# A nanobody against a helical face of 3-ketoacyl-(acyl-carrier-protein) reductase

The surface covered by this nanobody was mostly helical. It belonged to an actinomycete 3-ketoacyl-(acyl-carrier-protein) reductase and consisted of a patch of alanines and valines, bordered by a strand and by charged side chains.

Target sequence: MWSVTHSTPIPQNFPQSSDLTGRSALVTGASRGIGEAIATELARRGASVVITSRKAEPLEEAAGRIRESVPGATVSVCAANTGDADDRSAAVAAAVAQGGIHILVNNTGIAPLAGPLMGADLSAYRKTFDTNVVAALGFVQEAYRAGMKETGGSIVNIASVAGLRSTGVIAAYGTSKAALIRLTAELAWELGPNIRVNAIAPSVVRTKFASVFTEGDNEARVASSYPLKRIGEPEDVARAVAFLASDESAWITGETLTVDGGMLATGGS

Starting nanobody (VHH, 113 residues): DVQLVESGGGLVQPGGSLRLSCAASESILSKYVMAWYRQGPGEQRELVAVIAKNGETHYADSVKGRFTISRDNAKNMVYLLMSNLRPEDTAVYYCNRFSREPWGQGTQVTVSS

Predicted structure:
Amino acid sequence: MWSVTHSTPIPQNFPQSSDLTGRSALVTGASRGIGEAIATELARRGASVVITSRKAEPLEEAAGRIRESVPGATVSVCAANTGDADDRSAAVAAAVAQGGIHILVNNTGIAPLAGPLMGADLSAYRKTFDTNVVAALGFVQEAYRAGMKETGGSIVNIASVAGLRSTGVIAAYGTSKAALIRLTAELAWELGPNIRVNAIAPSVVRTKFASVFTEGDNEARVASSYPLKRIGEPEDVARAVAFLASDESAWITGETLTVDGGMLATGGS
Amino acid sequence: DVQLVESGGGLVQPGGSLRLSCAASESILSKYVMAWYRQGPGEQRELVAVIAKNGETHYADSVKGRFTISRDNAKNMVYLLMSNLRPEDTAVYYCNRFSREPWGQGTQVTVSS
Repeated sequence: MWSVTHSTPIPQNFPQSSDLTGRSALVTGASRGIGEAIATELARRGASVVITSRKAEPLEEAAGRIRESVPGATVSVCAANTGDADDRSAAVAAAVAQGGIHILVNNTGIAPLAGPLMGADLSAYRKTFDTNVVAALGFVQEAYRAGMKETGGSIVNIASVAGLRSTGVIAAYGTSKAALIRLTAELAWELGPNIRVNAIAPSVVRTKFASVFTEGDNEARVASSYPLKRIGEPEDVARAVAFLASDESAWITGETLTVDGGMLATGGS
Repeated sequence: DVQLVESGGGLVQPGGSLRLSCAASESILSKYVMAWYRQGPGEQRELVAVIAKNGETHYADSVKGRFTISRDNAKNMVYLLMSNLRPEDTAVYYCNRFSREPWGQGTQVTVSS
């Protein structure tokens, strides 16, 4: 591989894996589910990780689980309401205290509305956008100003296949995730070359967030519509995030990667 | 428009202690995440300690267990208590609303045997 006869010297310090040693990450919505799995995977690859969610007690419990799973992990907690600008600043500051802000994962999301848009409460609709879109941009702004502008970094936004096609049931959530996907591309243009910005669009993943889709016989029905014949696990998403956070994805920015068991490409549901 | 004034620096022996103070021109420090930074000779400015609006604190690994950030909202002051000082703590120390312009003049801390 490195044995070239050739005009170009092999670079010193070329990354050999998705090792994240020396990187500092912030993961939002990380007290359980996909966010906790992401934080665990980043820590397993050597990153220092700040996890945040609204409530301190579940967050401390998640940090404990991560430390048990990854001996020697550096995990810090910062309870934060993502809609609060001071709380966003504090969470980013906690990451900077660990050695900078190099990885930002926007995973916090809400879906308070179900059913037709013609009956949707616009206050709840606005809240959906405030949490899923505006707060995500707010974290990017904080990370950028706090040092990512100078050091470079990787931003990964957790979107959804609901942002890529209609669901019929969670349309408010879907529109917010479509906005997040578009925002990802706009940020990739604006923040390149030093900062890469990508999104992941999962389908149904086994979490409390998706519990209505996995209760009773629903899991079997959903799984049968996926080429891979199972719903996702949080770890399926976490590994894709870690790839996008690492130098192995250095030529990837502005991308939305579907992590959906083949569902979207093949017309599943 | 908010002026921040750092004070309390000086020359100290290794192992010694100092308390740095940060005063604001207005009664607004309770509204912000406040931080102490330092810049050693020929180095970039680095974050040392943070105190959030809710009192939560965070520290750089190099100072954990030796430095304590605090605030007194009644006096509109932020402090950095530095103990067990080492020569590598020599720097100009700055108080700031977490990475926001403008920066103050700072206060020099020199740790020398």

Numbering is sequential along each chain, with no antibody scheme applied. All structures and outcomes came from computation, none from an assay.

In the starting model, binder residues L47, V50, H58 and F98 covered the target's nonpolar V92, A93, A94, V96, A97 and A146. Around them, binder V33 and K53 met target D86, binder E56 lay against target C78, and binder R100 paired with target E142. Each variant was made from, and compared with, the best design so far, called the template. Edited positions always belong to the binder.

## 1. Positions 53 and 59

Following K to R at position 53 and Y to L at position 59, the binder was predicted to bind less tightly. In CDR2, K53 had rested on target D86, while Y59 only grazed target A97. The variant could not be placed reliably, and neither edit could be blamed alone. The starting design remained the template.

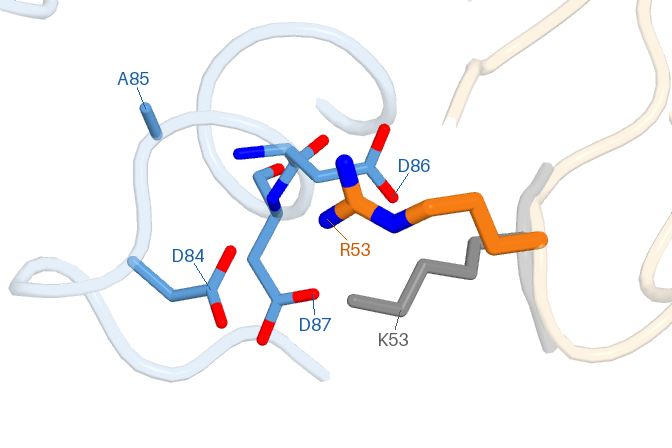
K to R at position 53, overlaid on the template's pose near target D84, D86 and D87, with the old side chain gray, the new one orange and target residues blue. Only one of the repeated predictions is pictured each time, with dashes for its possible hydrogen bonds; a bond that most other predictions lack is treated as absent in the text.

## 2. Positions 33 and 50

V to E at position 33 with V to S at position 50 gave a predicted impairment. V33 had lain against target S89 and A90, and V50 against target A93. No dependable pose emerged, but a carboxylate near target D86 and a polar group on the alanine patch were both plausible costs.

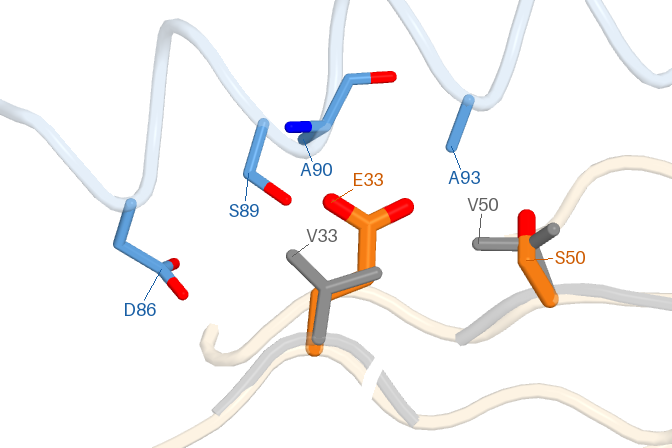
V to E at position 33 and V to S at position 50, overlaid on the template's pose near target D86, S89, A90 and A93.

## 3. Positions 32 and 58

The variant with Y to D at position 32 and H to Y at position 58 bound worse in the prediction. Y32 had brushed target D86, and H58 had contacted target A94. Aspartate may have been repelled by that acidic neighbour, though the new pose was too uncertain to tell.

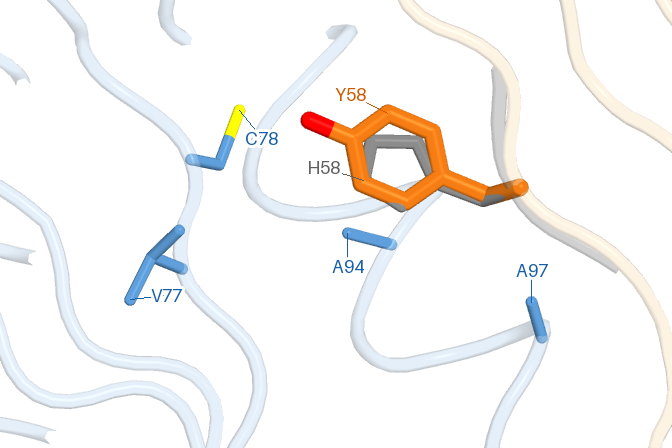
H to Y at position 58, overlaid on the template's pose near target C78, A94 and A97.

## 4. Positions 50 and 98

After V to T at position 50 and F to L at position 98, weaker binding was expected. In CDR3, F98 had spanned target V92, A93, V96 and A146, sharing A93 with binder V50. The variant lacked a credible pose; a smaller leucine and a more polar threonine may have covered this patch less well.

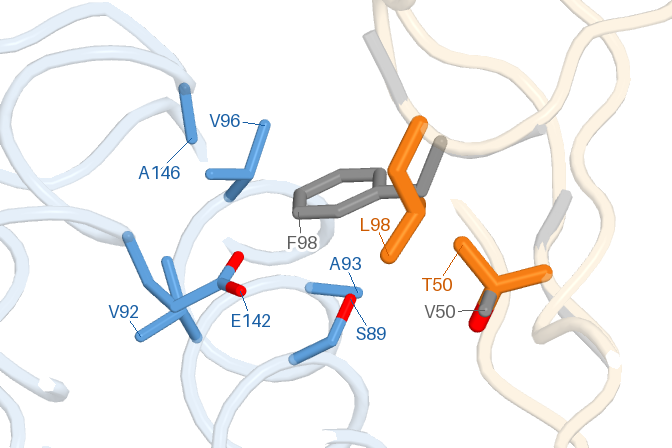
V to T at position 50 and F to L at position 98, overlaid on the template's pose near target V92, A93, V96 and A146.

## 5. Positions 32 and 100

Y to F at position 32 with R to L at position 100 brought a computed impairment. Y32 had made little contact, whereas R100 had formed a salt bridge with target E142 beside the like-charged target R145. Leucine could provide neither attraction nor repulsion by charge, and without a trustworthy pose the cause stayed open.

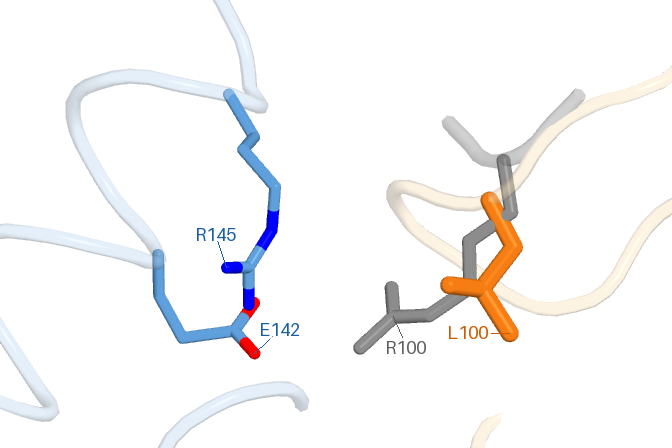
R to L at position 100, with target E142 and R145.

## 6. Positions 98 and 100

The variant carrying F to M at position 98 and R to N at position 100 was predicted to bind worse. Its placement was uncertain. Flexible methionine may have been a poor substitute for a flat ring on the nonpolar patch, but its effect could not be separated from that of asparagine.

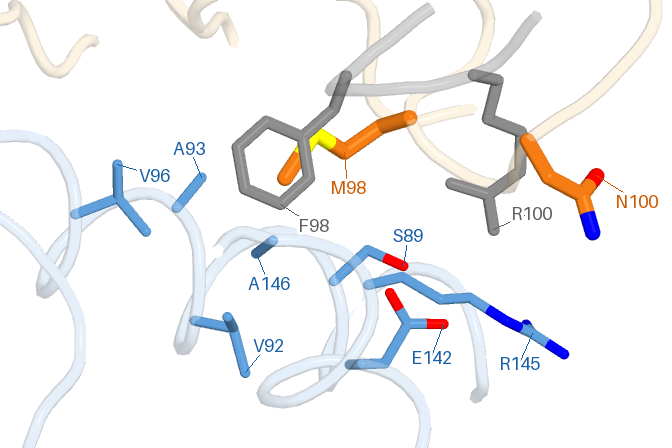
F to M at position 98 and R to N at position 100, with target V92, V96, E142 and R145.

## 7. Positions 59 and 98

Following Y to W at position 59 and F to V at position 98, modelled binding weakened. No firm pose was found. Since Y59 had been peripheral, a reasonable inference was that valine could not reach across the surface F98 had covered, although the bulky tryptophan may also have interfered.

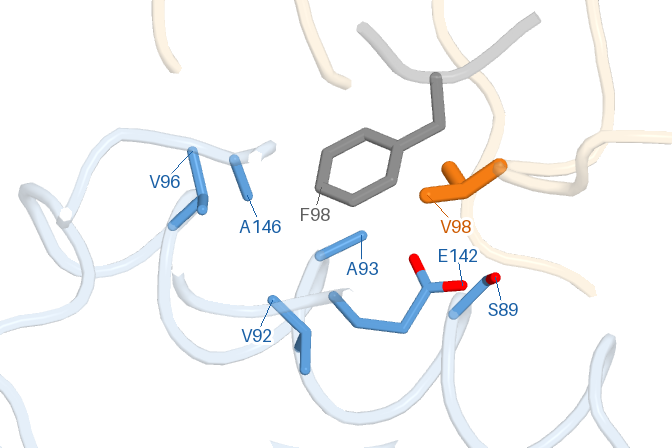
F to V at position 98, with target V92, A93, V96 and A146.

## 8. Positions 31 and 100

For K to R at position 31 with R to N at position 100, the prediction was an impairment. The first edit kept a positive charge that had skimmed target D86, and the second removed the charge facing target E142 and R145. The new contacts were too uncertain to explain the result.

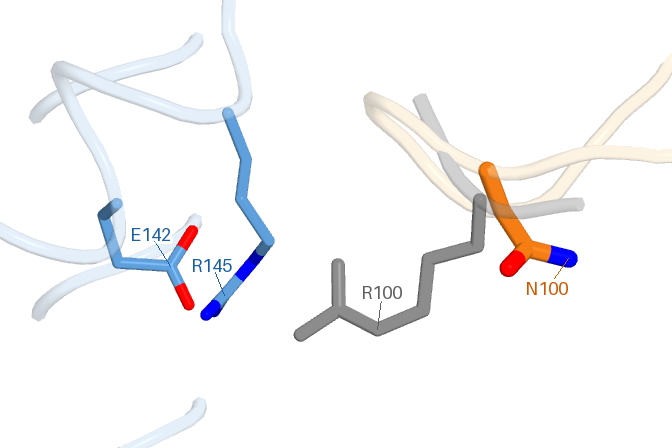
R to N at position 100, with target E142 and R145.

## 9. Positions 56 and 100

The variant with E to V at position 56 and R to H at position 100 was computed to bind worse. E56 had leaned on target C78, which the shorter valine may have failed to reach. No reliable pose distinguished this from an effect of histidine. The template was still the starting design.

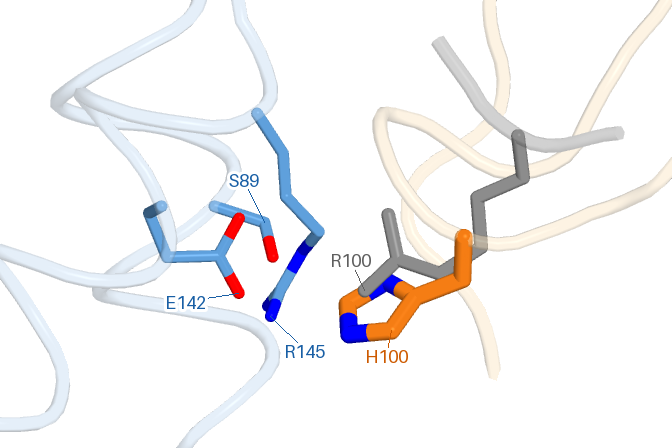
R to H at position 100, with target S89, E142 and R145.

## 10. Positions 58 and 98

After H to S at position 58 and F to T at position 98, the binder was expected to hold less tightly. Rings that had covered target A94 and the neighbouring nonpolar residues gave way to small hydroxyl-bearing side chains. Lost packing was a likely reason, although the variant's position remained unresolved.

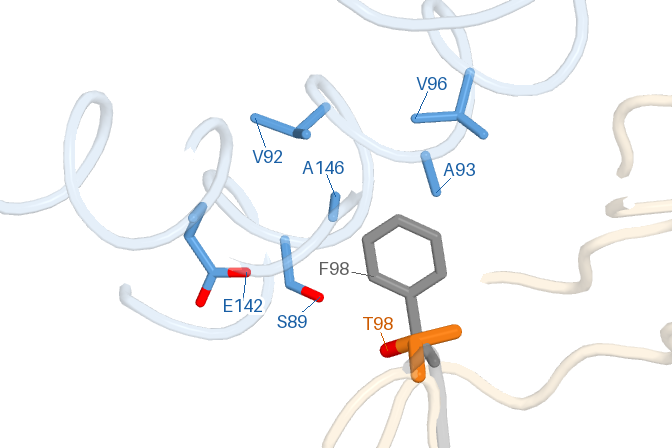
F to T at position 98, overlaid on the template's pose near target V92, A93, V96 and A146.

## 11. Positions 56 and 58

E to Q at position 56 with H to F at position 58 gave a predicted improvement. Where E56 had simply rested on target C78, Q56 formed a hydrogen bond to the backbone of target A79. An amide can donate a hydrogen bond as well as accept one, which may have suited the strand. F58 kept the contact with target A94 and added target C78, consistent with a larger, less polar ring fitting between helix and strand. Both edits entered the template, their separate shares unknown.

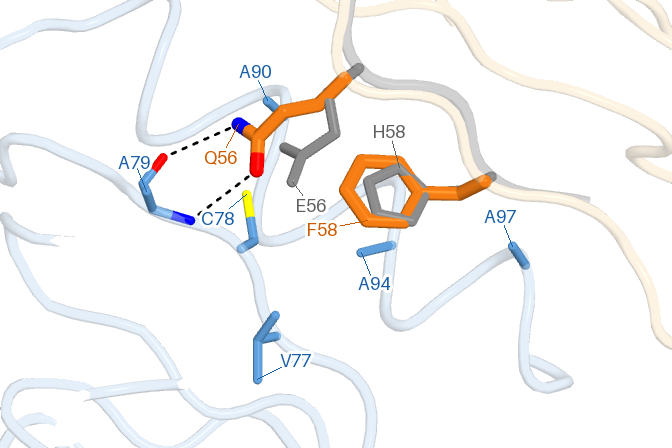
E to Q at position 56 and H to F at position 58, with target C78, A79 and A94.

## 12. Positions 33 and 53

The variant with V to T at position 33 and K to R at position 53 was predicted to bind far better. In the template, V33 had lain on target S89 and A90, and K53 had scarcely reached target D86. T33 retained the A90 contact and hydrogen-bonded to D86 through both backbone and side chain. R53 formed salt bridges with target D84 and D87, while binder Q56 gained packing against target A79.

Threonine offered a hydroxyl within a valine-like shape, and arginine's broad guanidinium group appeared well matched to clustered carboxylates. The same arginine had accompanied a loss in variant 1, so its value may have depended on the other edits present. Both edits were carried forward.

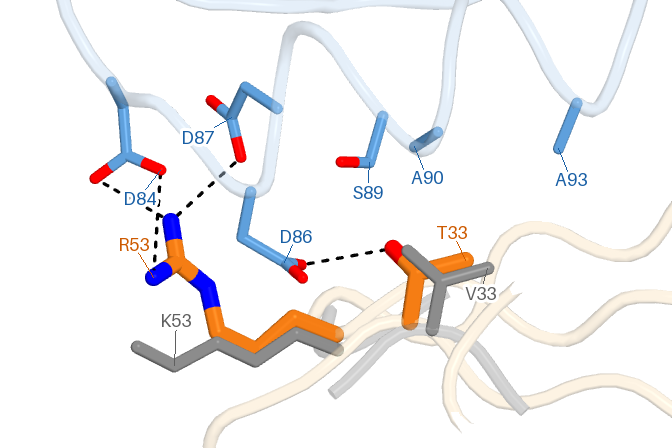
V to T at position 33 and K to R at position 53, with target D84, D86, D87 and A90.

## 13. Positions 100 and 101

Following R to Y at position 100 and E to G at position 101, the binder was predicted to bind more tightly. The contacts did not explain this. Neither new residue touched the target steadily, nor had E101. The salt bridge to target E142 disappeared, as did packing on target R145 and hydrogen bonds to it from the backbones of binder F98 and S99. Relief of repulsion from R145, or greater loop freedom from glycine, were possibilities only. Both edits joined the template.

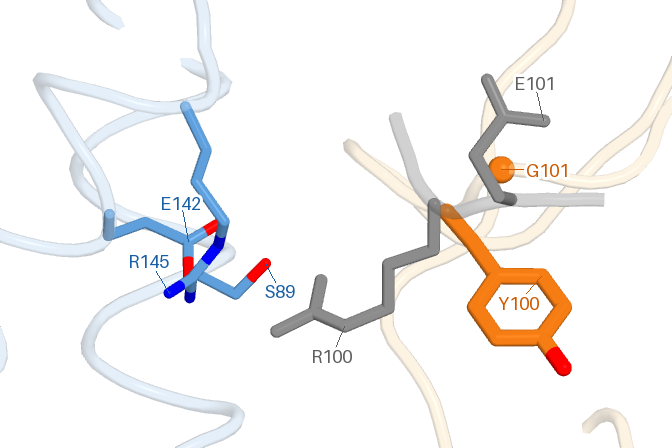
R to Y at position 100 and E to G at position 101, with target S89, E142 and R145.

## 14. Positions 32 and 56

Y to H at position 32 with Q to S at position 56 produced a large predicted impairment. H32 grazed target D86 much as tyrosine had. S56, however, lost glutamine's packing on target C78 and A79 and its hydrogen bond to the A79 backbone. Serine was probably too short to reach the strand, though the edits were not tested apart. The template was kept.

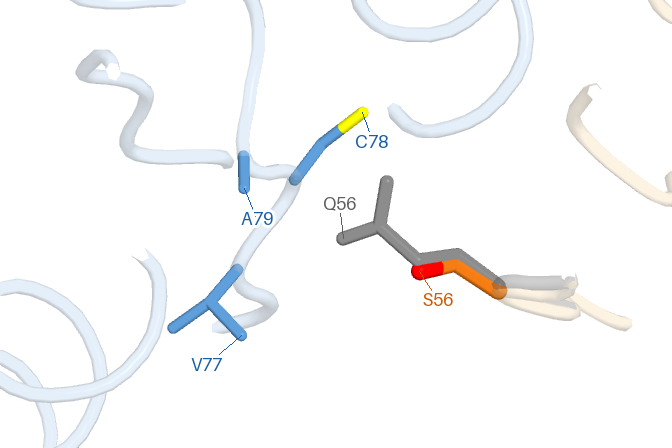
Q to S at position 56, with target V77, C78 and A79.

## 15. Positions 53 and 99

The variant with R to Y at position 53 and S to T at position 99 bound far worse in the prediction. In this template, R53 had formed salt bridges with target D84, D86 and D87, whereas S99 had only brushed target R145 and A146. No dependable pose remained. Loss of the positive charge facing the aspartates was the likelier cause, and neither edit was retained.

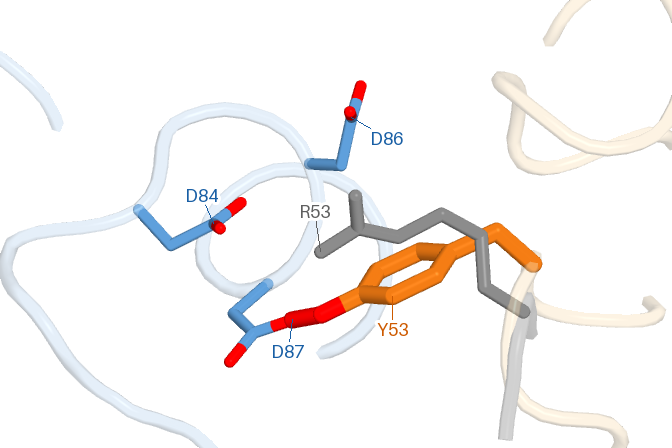
R to Y at position 53, with target D84, D86 and D87.

## 16. Positions 33 and 58

After T to K at position 33 and F to W at position 58, much weaker binding was expected. T33 had fitted against target D86 and A90, and F58 against target C78 and A94. The variant could not be placed with confidence. Either larger side chain may have crowded its site, and lysine, despite a charge complementary to D86, gave up threonine's hydroxyl. The template stood.

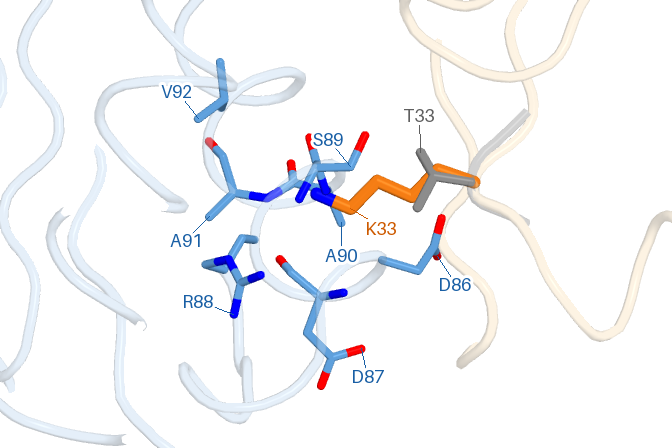
T to K at position 33, overlaid on the template's pose near target D86, S89 and A90.

## 17. Positions 29 and 100

L to I at position 29 with Y to R at position 100 was a predicted wash. Neither side chain at position 29 made steady contact. R100 regained its salt bridge to target E142, along with its proximity to target R145, and binder S99 gained a hydrogen bond to the backbone of target A146. Attraction and repulsion may have roughly cancelled. This hinted that glycine had mattered in variant 13, without isolating it. The template was unchanged.

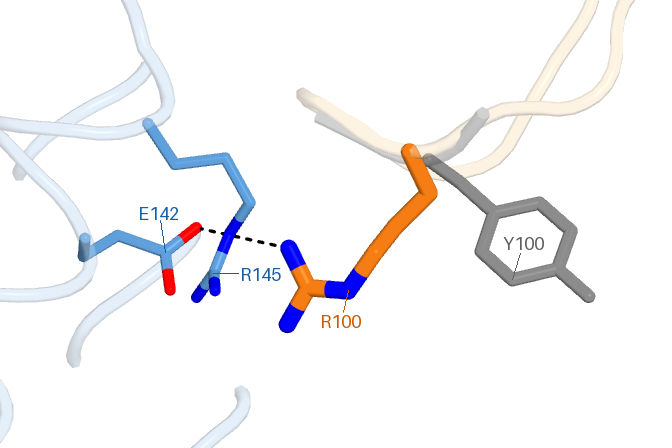
Y to R at position 100, with target E142 and R145.

## The resulting design and the target's preferences

The best design was variant 13, which had a confidently modelled interface and was predicted to bind far better than the start. Its new residues were T33, R53, Q56, F58, Y100 and G101.

Final sequence: DVQLVESGGGLVQPGGSLRLSCAASESILSKYTMAWYRQGPGEQRELVAVIARNGQTFYADSVKGRFTISRDNAKNMVYLLMSNLRPEDTAVYYCNRFSYGPWGQGTQVTVSS

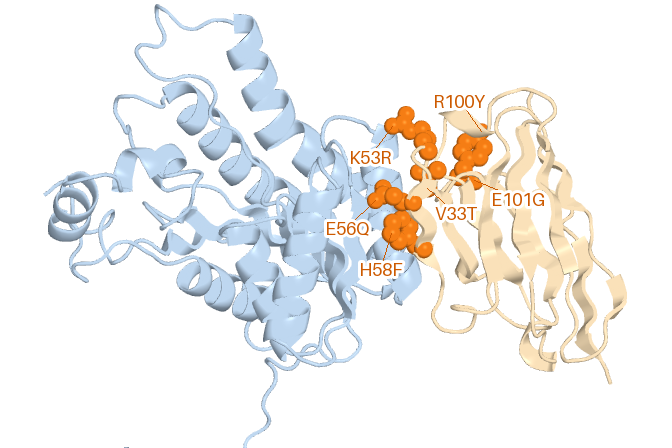
The whole final complex, with the target pale blue, the binder pale orange and side chains that differ from the start as orange spheres.

The predictions favored a nonpolar centre, with binder L47, V50 and F98 over the target's helical alanines and valines, and binder F58 between target C78 and A94. At the rim they favored polar groups of suitable reach: a small hydroxyl-bearing residue at position 33 for target D86, arginine at 53 for the aspartate cluster, and glutamine at 56 for the backbone of target A79. A salt bridge from position 100 appeared dispensable in the final background.

The predictions disfavored replacing the ring at 98, adding polarity at 50, shortening 56, removing the charge at 53, and placing long charged side chains at 33. Because every variant carried a pair of edits, each of these preferences remained an inference.